Q: The target is a bacterial ribbon-helix-helix domain-containing protein: MRKRSLTIAGHRTSIALEPPFWEALQSIADARKVSLPNLIAEIDETREDPNLSSAIRVFVLAWFRSAARA

The starting antibody Fv, numbered sequentially along each chain, is: VH: QVQLVQSGAEVKKPGASVKVSCKAFGYTFTRYKIHWVRQAPGQGLEWVGWIFPKSGNAKYAQKFQGRVTMTRDTSISTAYMELSRLRSDDTAVYYCARKDSRSPIIPFDVWGQGTMVTVSS VL: DIQMTQSPSSVSASVGDRVTIACRASQDIINFLNWYQQRPGKAPQLLIYAADDLQSGVPSRFSGSGSGTDFTLTINSLQPEDFATYYCQQGLSEPLTFGGGTKLEIK

Folding the sequences together gives this model.
Amino acid sequence: MRKRSLTIAGHRTSIALEPPFWEALQSIADARKVSLPNLIAEIDETREDPNLSSAIRVFVLAWFRSAARA
Amino acid sequence: QVQLVQSGAEVKKPGASVKVSCKAFGYTFTRYKIHWVRQAPGQGLEWVGWIFPKSGNAKYAQKFQGRVTMTRDTSISTAYMELSRLRSDDTAVYYCARKDSRSPIIPFDVWGQGTMVTVSS
Amino acid sequence: DIQMTQSPSSVSASVGDRVTIACRASQDIINFLNWYQQRPGKAPQLLIYAADDLQSGVPSRFSGSGSGTDFTLTINSLQPEDFATYYCQQGLSEPLTFGGGTKLEIK
Repeated sequence: MRKRSLTIAGHRTSIALEPPFWEALQSIADARKVSLPNLIAEIDETREDPNLSSAIRVFVLAWFRSAARA
Repeated sequence: QVQLVQSGAEVKKPGASVKVSCKAFGYTFTRYKIHWVRQAPGQGLEWVGWIFPKSGNAKYAQKFQGRVTMTRDTSISTAYMELSRLRSDDTAVYYCARKDSRSPIIPFDVWGQGTMVTVSS
Repeated sequence: DIQMTQSPSSVSASVGDRVTIACRASQDIINFLNWYQQRPGKAPQLLIYAADDLQSGVPSRFSGSGSGTDFTLTINSLQPEDFATYYCQQGLSEPLTFGGGTKLEIK
């Protein structure tokens, strides 16, 4: 588990994710041409899950399930 | 049934503003972003931006930044797009379309019927 | 910004024909490519998303293929109601961008 502090939508936020999820999240941000903080802000805004780290993991899973179908 | 119903056609002079409405039916309004896309006569489709009704946050294509404002009223399931300082090349049909906020891949699955905005002197 | 290029800009074909429309992205969009049909005077309608997934209610004569930068829409056994303009659109990054459209005229 790696904890990182990021500024998300103007607020300092501390997020804990396993290193493979940080790497995956960065890969998604690169593919979409957005910053990592902005990608996380998008996930945070649209999530149903009250836990941000959990919402991020679910988002990463959904992305790779969709993109891997090719 | 799911649908988006837009306000009627508008004729405006250059320099005026127009506000187009988009009313949602048959689904949870706050779960989908509302995107706006325009189409000039005989031309293709151009993305204007989106609003997320749950938060009220909006994002605009750089071309429209400073001239467009997107708002919503969740009590009547309605999104709005206002475009100011109109010019003749803003003449287009303006569409609203919804996008599932939780799906990375599903795009605009429901569109409004379009609102013709004509800008002429 | 990601530019989307469609070809041809128009095509005439007969009922029963197979038609293929090409779409090219200026950079890799993985499979985030959507196809819309717009009948004259109507709003666009989603046909295909994620390059090859048919939207619910879309006839099986429509199919999509491709990944990365090169994509195709194929209509098998063209029907009279398929007279429309077809647009591809990338959904990977903002601004979301559309191809210029392909007008399909039925002889």

A: Every structure here is a prediction, and every binding outcome is computed rather than measured.

Q: The first candidate changes light-chain leucine 92 to glutamate. What happens?

A: Leu92 rests against target Ala31, Arg32 and Trp63, and its backbone hydrogen-bonds to Arg32. The candidate scores far below the starting design, our reference. It cannot be placed reliably, but a charge probably suits this partly nonpolar patch poorly.

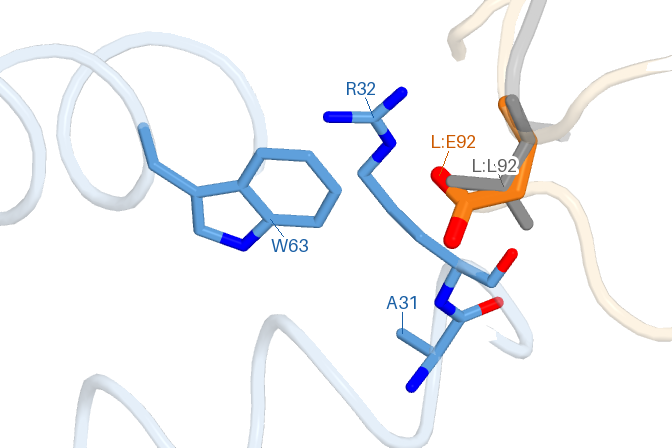
Light-chain leucine 92 (gray) to glutamate (orange) is overlaid on the reference pose, with target Ala31, Arg32 and Trp63 in blue. Dashes in these pictures mark polar contacts in a single prediction; a bond that most other predictions lack is treated as absent in the text.

Q: What about light-chain leucine 92 to tyrosine?

A: With the same leucine contacts at stake, predicted binding is reduced, though less severely. The pose is uncertain; a ring may preserve some nonpolar contact while fitting less well than leucine.

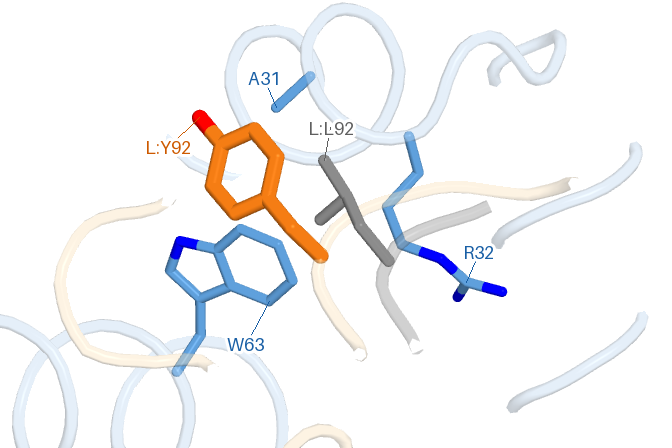
Light-chain leucine 92 to tyrosine appears beside target Ala31, Arg32 and Trp63.

Q: And heavy-chain arginine 102 to tyrosine?

A: Arg102 lies against target Glu48 and forms a salt bridge with it. This candidate scores below the reference. No dependable pose emerges, but losing the charge pair is a plausible cause.

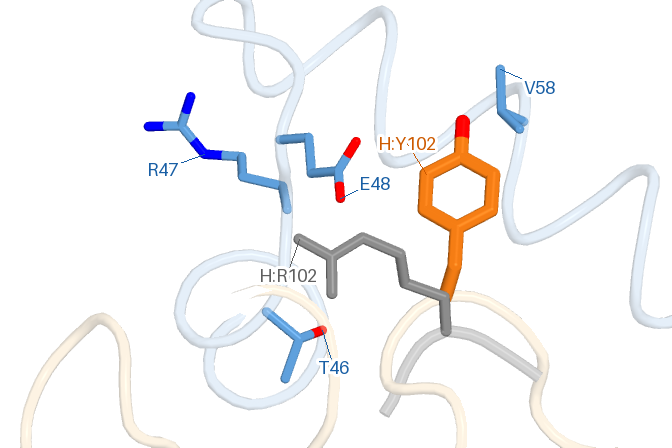
Heavy-chain arginine 102 to tyrosine is shown with target Thr46, Arg47, Glu48 and Val58.

Q: How does light-chain alanine 50 to glutamate fare?

A: Ala50 only grazes target Arg69. Predicted binding is essentially unchanged, so alanine stays. Glutamate adds a salt bridge to target Arg69 and a hydrogen bond to Ser66, while light-chain Leu92 loses target Ala31. The new polar bonds may only repay the cost of shedding water.

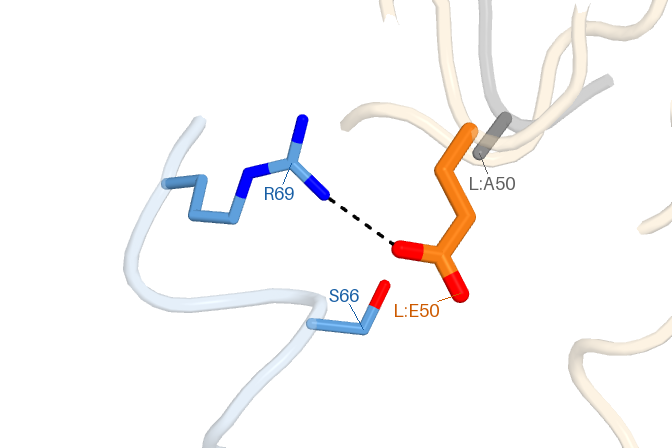
Light-chain alanine 50 to glutamate is drawn near target Ser66 and Arg69.

Q: What does light-chain phenylalanine 32 to tyrosine do?

A: Phe32 sits against target Trp63. The mutation reduces predicted binding. The new contacts are unclear, though the added hydroxyl may be hard to accommodate in an aromatic contact.

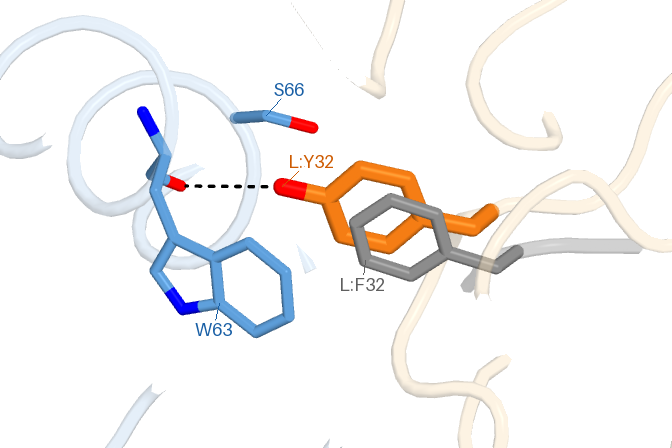
Light-chain phenylalanine 32 to tyrosine appears with target Trp63 and Ser66.

Q: And light-chain isoleucine 30 to valine, in the same loop?

A: Ile30 leans on target Ala67. Valine scores below the reference. Its placement is unreliable, but being a carbon shorter, it may reach that small side chain less well.

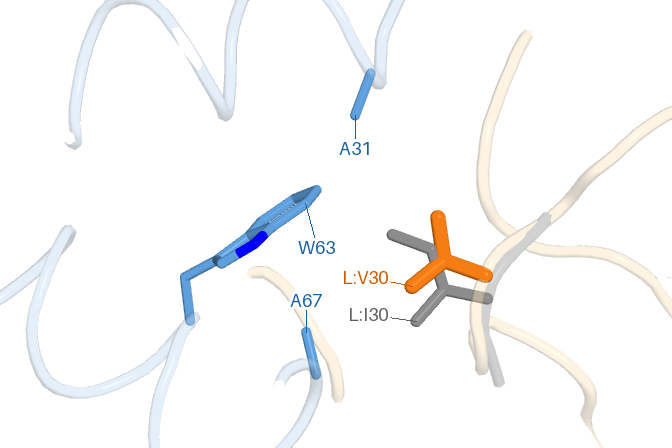
Light-chain isoleucine 30 to valine is shown beside target Ala31, Trp63 and Ala67.

Q: What follows from light-chain serine 93 to tryptophan?

A: Ser93 touches target Arg32. Predicted binding is sharply reduced. With no trustworthy pose, crowding by the much larger side chain is only a likely explanation.

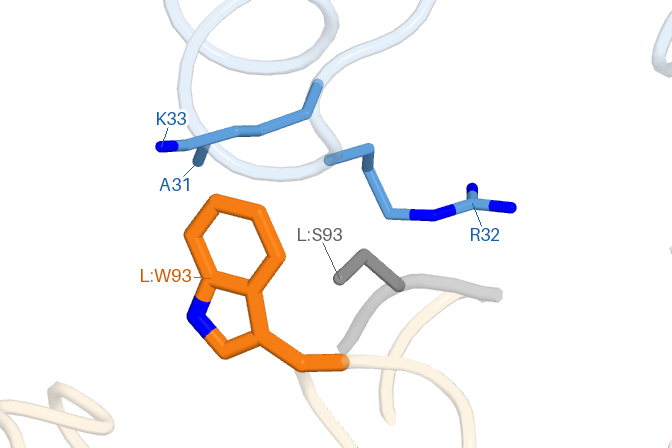
Light-chain serine 93 to tryptophan is drawn with target Ala31, Arg32 and Lys33.

Q: How about heavy-chain serine 55 to glycine?

A: Ser55 contacts target Glu45 and hydrogen-bonds to it. The candidate scores below the reference. Its geometry is uncertain, but glycine removes the hydroxyl and may loosen the loop.

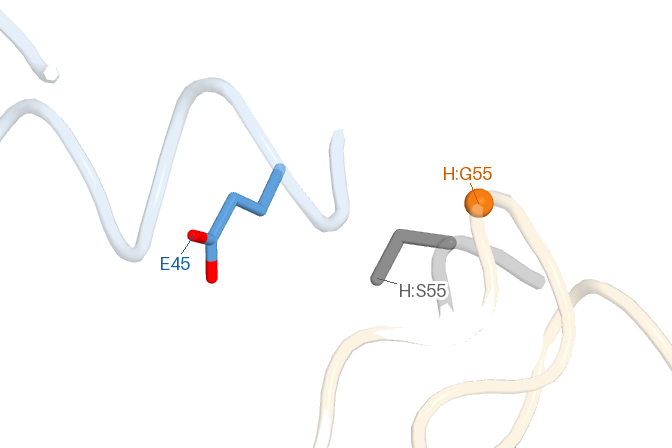
Heavy-chain serine 55 to glycine appears next to target Glu45.

Q: And heavy-chain phenylalanine 52 to leucine?

A: Phe52, in CDR-H2, rests on target Glu45 and Thr46. Predicted binding is greatly improved, and this becomes the reference. The pose shifts, setting Leu52 against target Ala41, Glu42 and Glu45. Heavy-chain Lys33 now touches target Glu42, while heavy-chain Lys54 and the Ser55 backbone engage target Glu45, although heavy-chain Asn57 loses its bond there. The smaller, branched side chain probably lets the loop settle better against this helix.

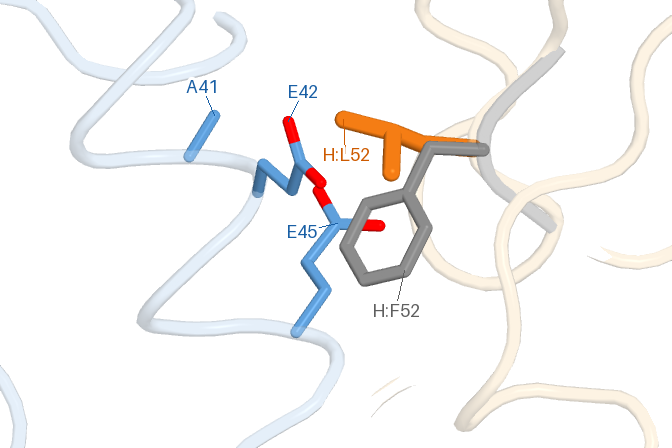
Heavy-chain phenylalanine 52 to leucine is overlaid beside target Ala41, Glu42 and Glu45.

Q: What about heavy-chain threonine 30 to serine?

A: Thr30 scarcely reaches target Glu45. The candidate scores about level with the reference, which keeps threonine. Serine is just as peripheral, so the methyl group seems to matter little.

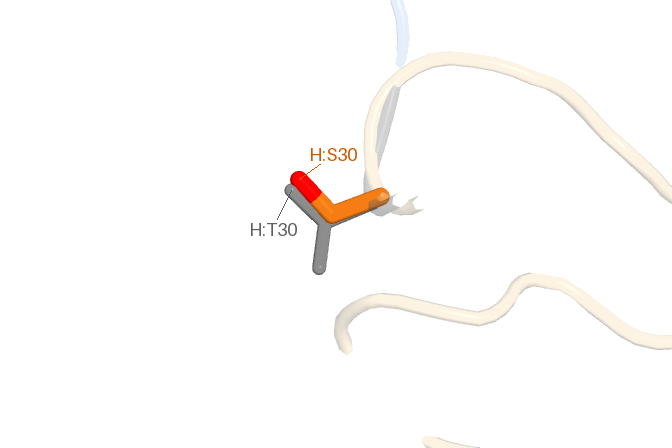
Heavy-chain threonine 30 to serine is shown with no target residue close enough to draw.

Q: What happens with heavy-chain lysine 33 to valine?

A: Lys33, in CDR-H1, lies against target Glu42 and forms a salt bridge with it. Valine scores above the reference and is carried forward. It keeps the contact without the charge pair, while light-chain Leu92 leaves target Trp63. A compact side chain may fit here more easily than a long one whose charge must be partly buried.

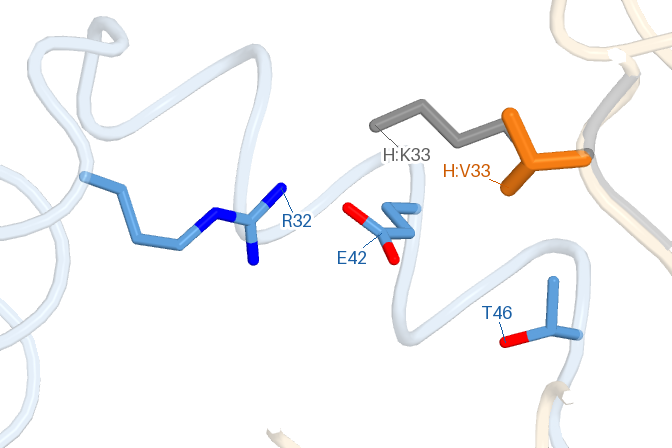
Heavy-chain lysine 33 to valine appears with target Arg32, Glu42 and Thr46.

Q: Suppose heavy-chain leucine 52 to phenylalanine comes with light-chain asparagine 31 to aspartate?

A: Leu52 contacts target Ala41, Glu42 and Glu45; Asn31 hydrogen-bonds to the target's Ser66 backbone and touches Ala70. Together the mutations greatly reduce predicted binding, and the pose becomes uncertain. Restoring phenylalanine plausibly undoes the earlier gain, and aspartate lacks asparagine's hydrogen-bond donor, but their effects cannot be separated.

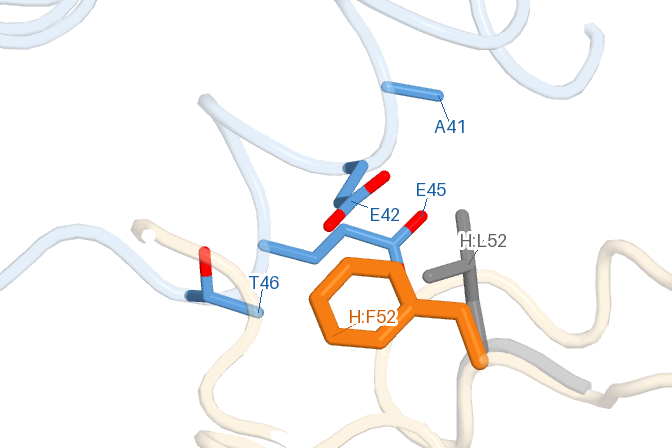
Heavy-chain leucine 52 to phenylalanine is overlaid near target Ala41, Glu42, Glu45 and Thr46.

Q: And heavy-chain arginine 31 to proline?

A: Arg31 meets target Glu48 in a salt bridge. Proline scores far below the reference. It merely brushes target Thr46 and Glu45, and among other shifts, heavy-chain Trp50 loses target Asn38. Proline offers no replacement polar contact, and its rigid backbone may also distort the loop.

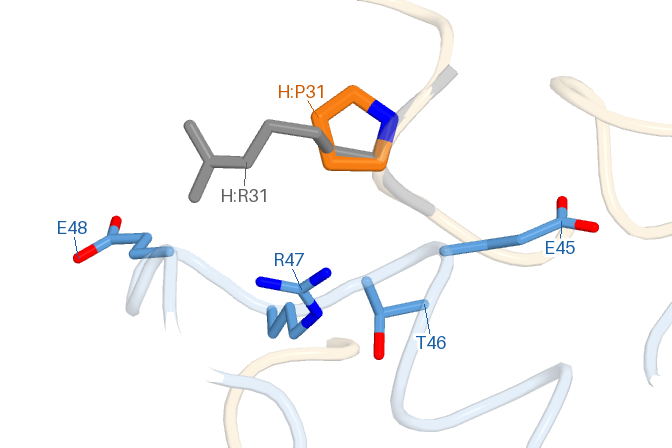
Heavy-chain arginine 31 to proline is drawn with target Glu45, Thr46, Arg47 and Glu48.

Q: What about heavy-chain arginine 31 to histidine with light-chain glutamate 94 to tyrosine?

A: Arg31 pairs with target Glu48, while Glu94 touches target Val34 and shares a backbone hydrogen bond with Arg32. Predicted binding is reduced. Tyr94 keeps those contacts and also lies against target Arg32, but His31 hardly reaches the target, and heavy-chain Trp50 and Lys59 lose target Asn38 and Lys33, respectively. The losses may outweigh the gains, though neither mutation can be blamed alone.

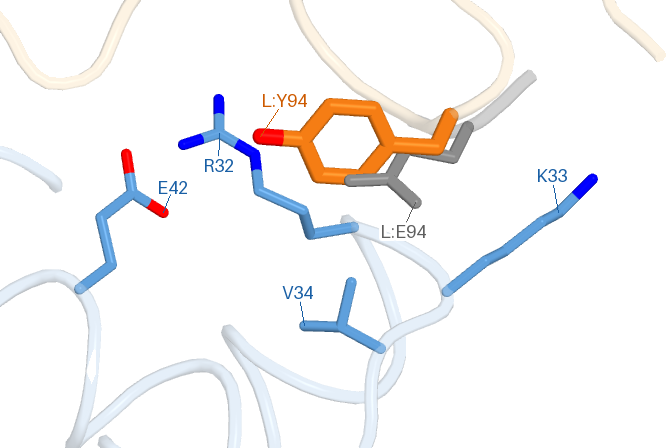
Light-chain glutamate 94 to tyrosine appears beside target Arg32, Lys33, Val34 and Glu42.

Q: How does heavy-chain valine 33 to arginine do?

A: Val33 rests against target Glu42. This candidate scores far below the reference. Arginine forms a salt bridge to that glutamate, but heavy-chain Leu52 loses target Ala41 and Glu42, and heavy-chain Trp50 loses target Asn38. As with lysine, a long charged side chain here seems to cost more than its salt bridge returns.

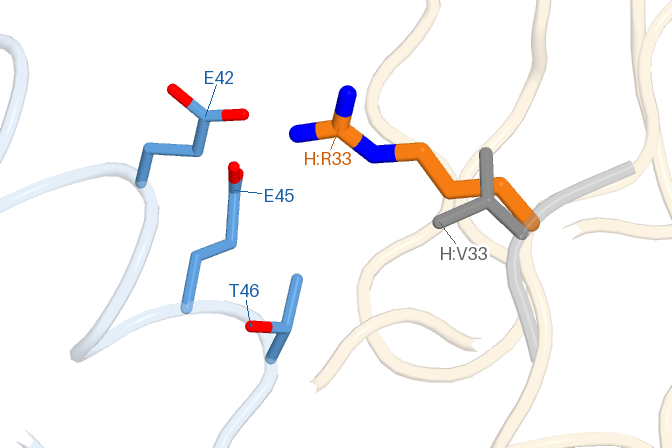
Heavy-chain valine 33 to arginine is overlaid beside target Glu42, Glu45 and Thr46.

Q: And heavy-chain asparagine 57 to aspartate with heavy-chain serine 101 to glycine?

A: Asn57 now hydrogen-bonds to target Asn38, and Ser101 touches target Thr46. The pair scores below the reference. Gly101 bonds to that threonine through its backbone, while Asp57 puts a negative charge near target Glu45. Repulsion, a looser CDR-H3 loop or both could be responsible.

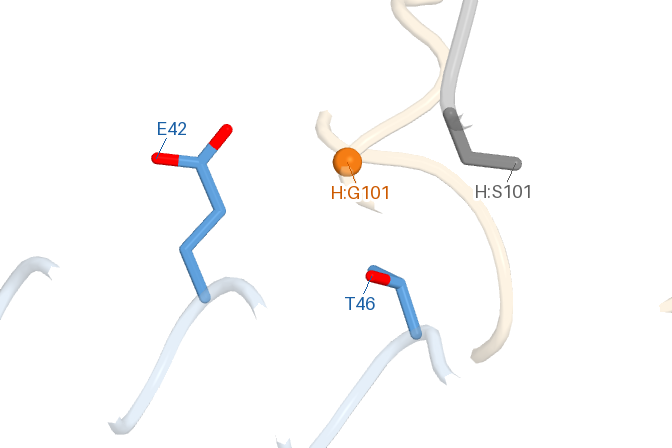
Heavy-chain serine 101 to glycine is shown with target Glu42 and Thr46.

Q: What about heavy-chain arginine 31 to lysine with heavy-chain asparagine 57 to leucine?

A: Arg31 has its salt bridge to target Glu48, and Asn57 its hydrogen bond to target Asn38. Predicted binding is improved, and both mutations are kept. Lys31 instead hydrogen-bonds to the target's Arg47 backbone, Leu57 only skims target Ala9, Asn38 and Ala41, and light-chain Glu94 gains a salt bridge to target Arg32. These contacts do not clearly explain the gain or show which mutation supplies it.

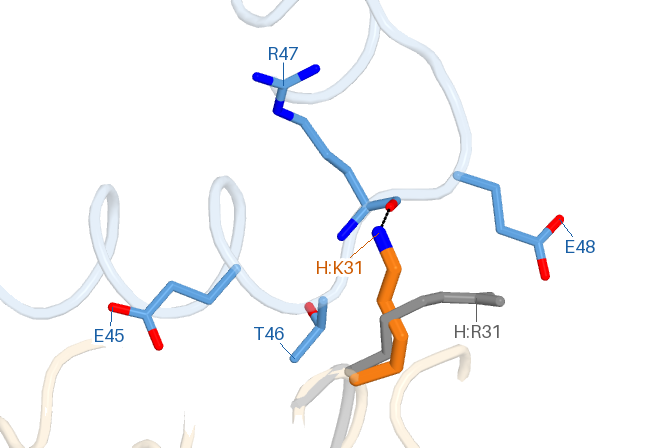
Heavy-chain arginine 31 to lysine appears with target Glu45, Thr46, Arg47 and Glu48.

Q: Which design is best overall?

A: That last candidate, which scores far above the start and has a confidently predicted interface. Its mutations are all in the heavy chain: arginine 31 to lysine, lysine 33 to valine, phenylalanine 52 to leucine and asparagine 57 to leucine.

Its sequence is: VH: QVQLVQSGAEVKKPGASVKVSCKAFGYTFTKYVIHWVRQAPGQGLEWVGWILPKSGLAKYAQKFQGRVTMTRDTSISTAYMELSRLRSDDTAVYYCARKDSRSPIIPFDVWGQGTMVTVSS VL: DIQMTQSPSSVSASVGDRVTIACRASQDIINFLNWYQQRPGKAPQLLIYAADDLQSGVPSRFSGSGSGTDFTLTINSLQPEDFATYYCQQGLSEPLTFGGGTKLEIK

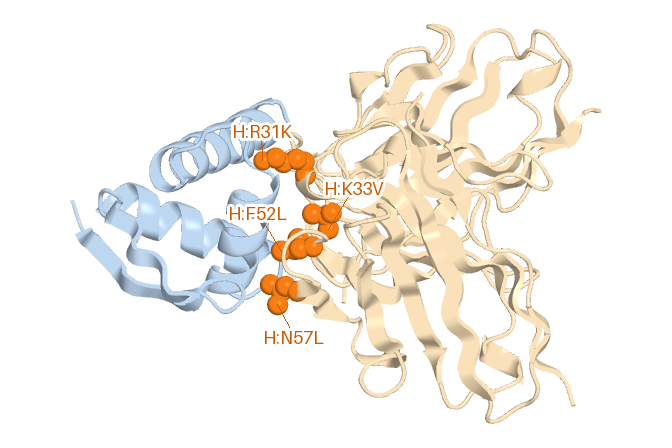
The whole complex shows the target in pale blue, the binder in pale orange and the mutated side chains as orange spheres.

Q: What does this target want from a binder?

A: Against the target helix bearing Ala41, Glu42 and Glu45, the predictions favor modest aliphatic side chains, heavy-chain Leu52 and Val33, with heavy-chain Ser55 supplying a hydroxyl. Near target Arg47 and Glu48, they favor long basic residues at heavy-chain positions 31 and 102, although neither forms a salt bridge in the final model. Heavy-chain Lys31 and Leu57 are supported only as a pair.

Around target Trp63 and Ala67, they favor nonpolar contact from light-chain Phe32 and Ile30. Leucine is preferred at light-chain position 92, at least in the starting pose. The final model also pairs heavy-chain Lys99 with target Glu42, heavy-chain Pro104 with target Trp63, and light-chain Asp52 and Asp53 with target Arg69, though no candidate tests these.

The predictions disfavor long charged residues at heavy-chain 33, phenylalanine at heavy-chain 52, proline at heavy-chain 31, glutamate at light-chain 92 and tryptophan at light-chain 93. On this surface, fit appears to count for more than an extra salt bridge.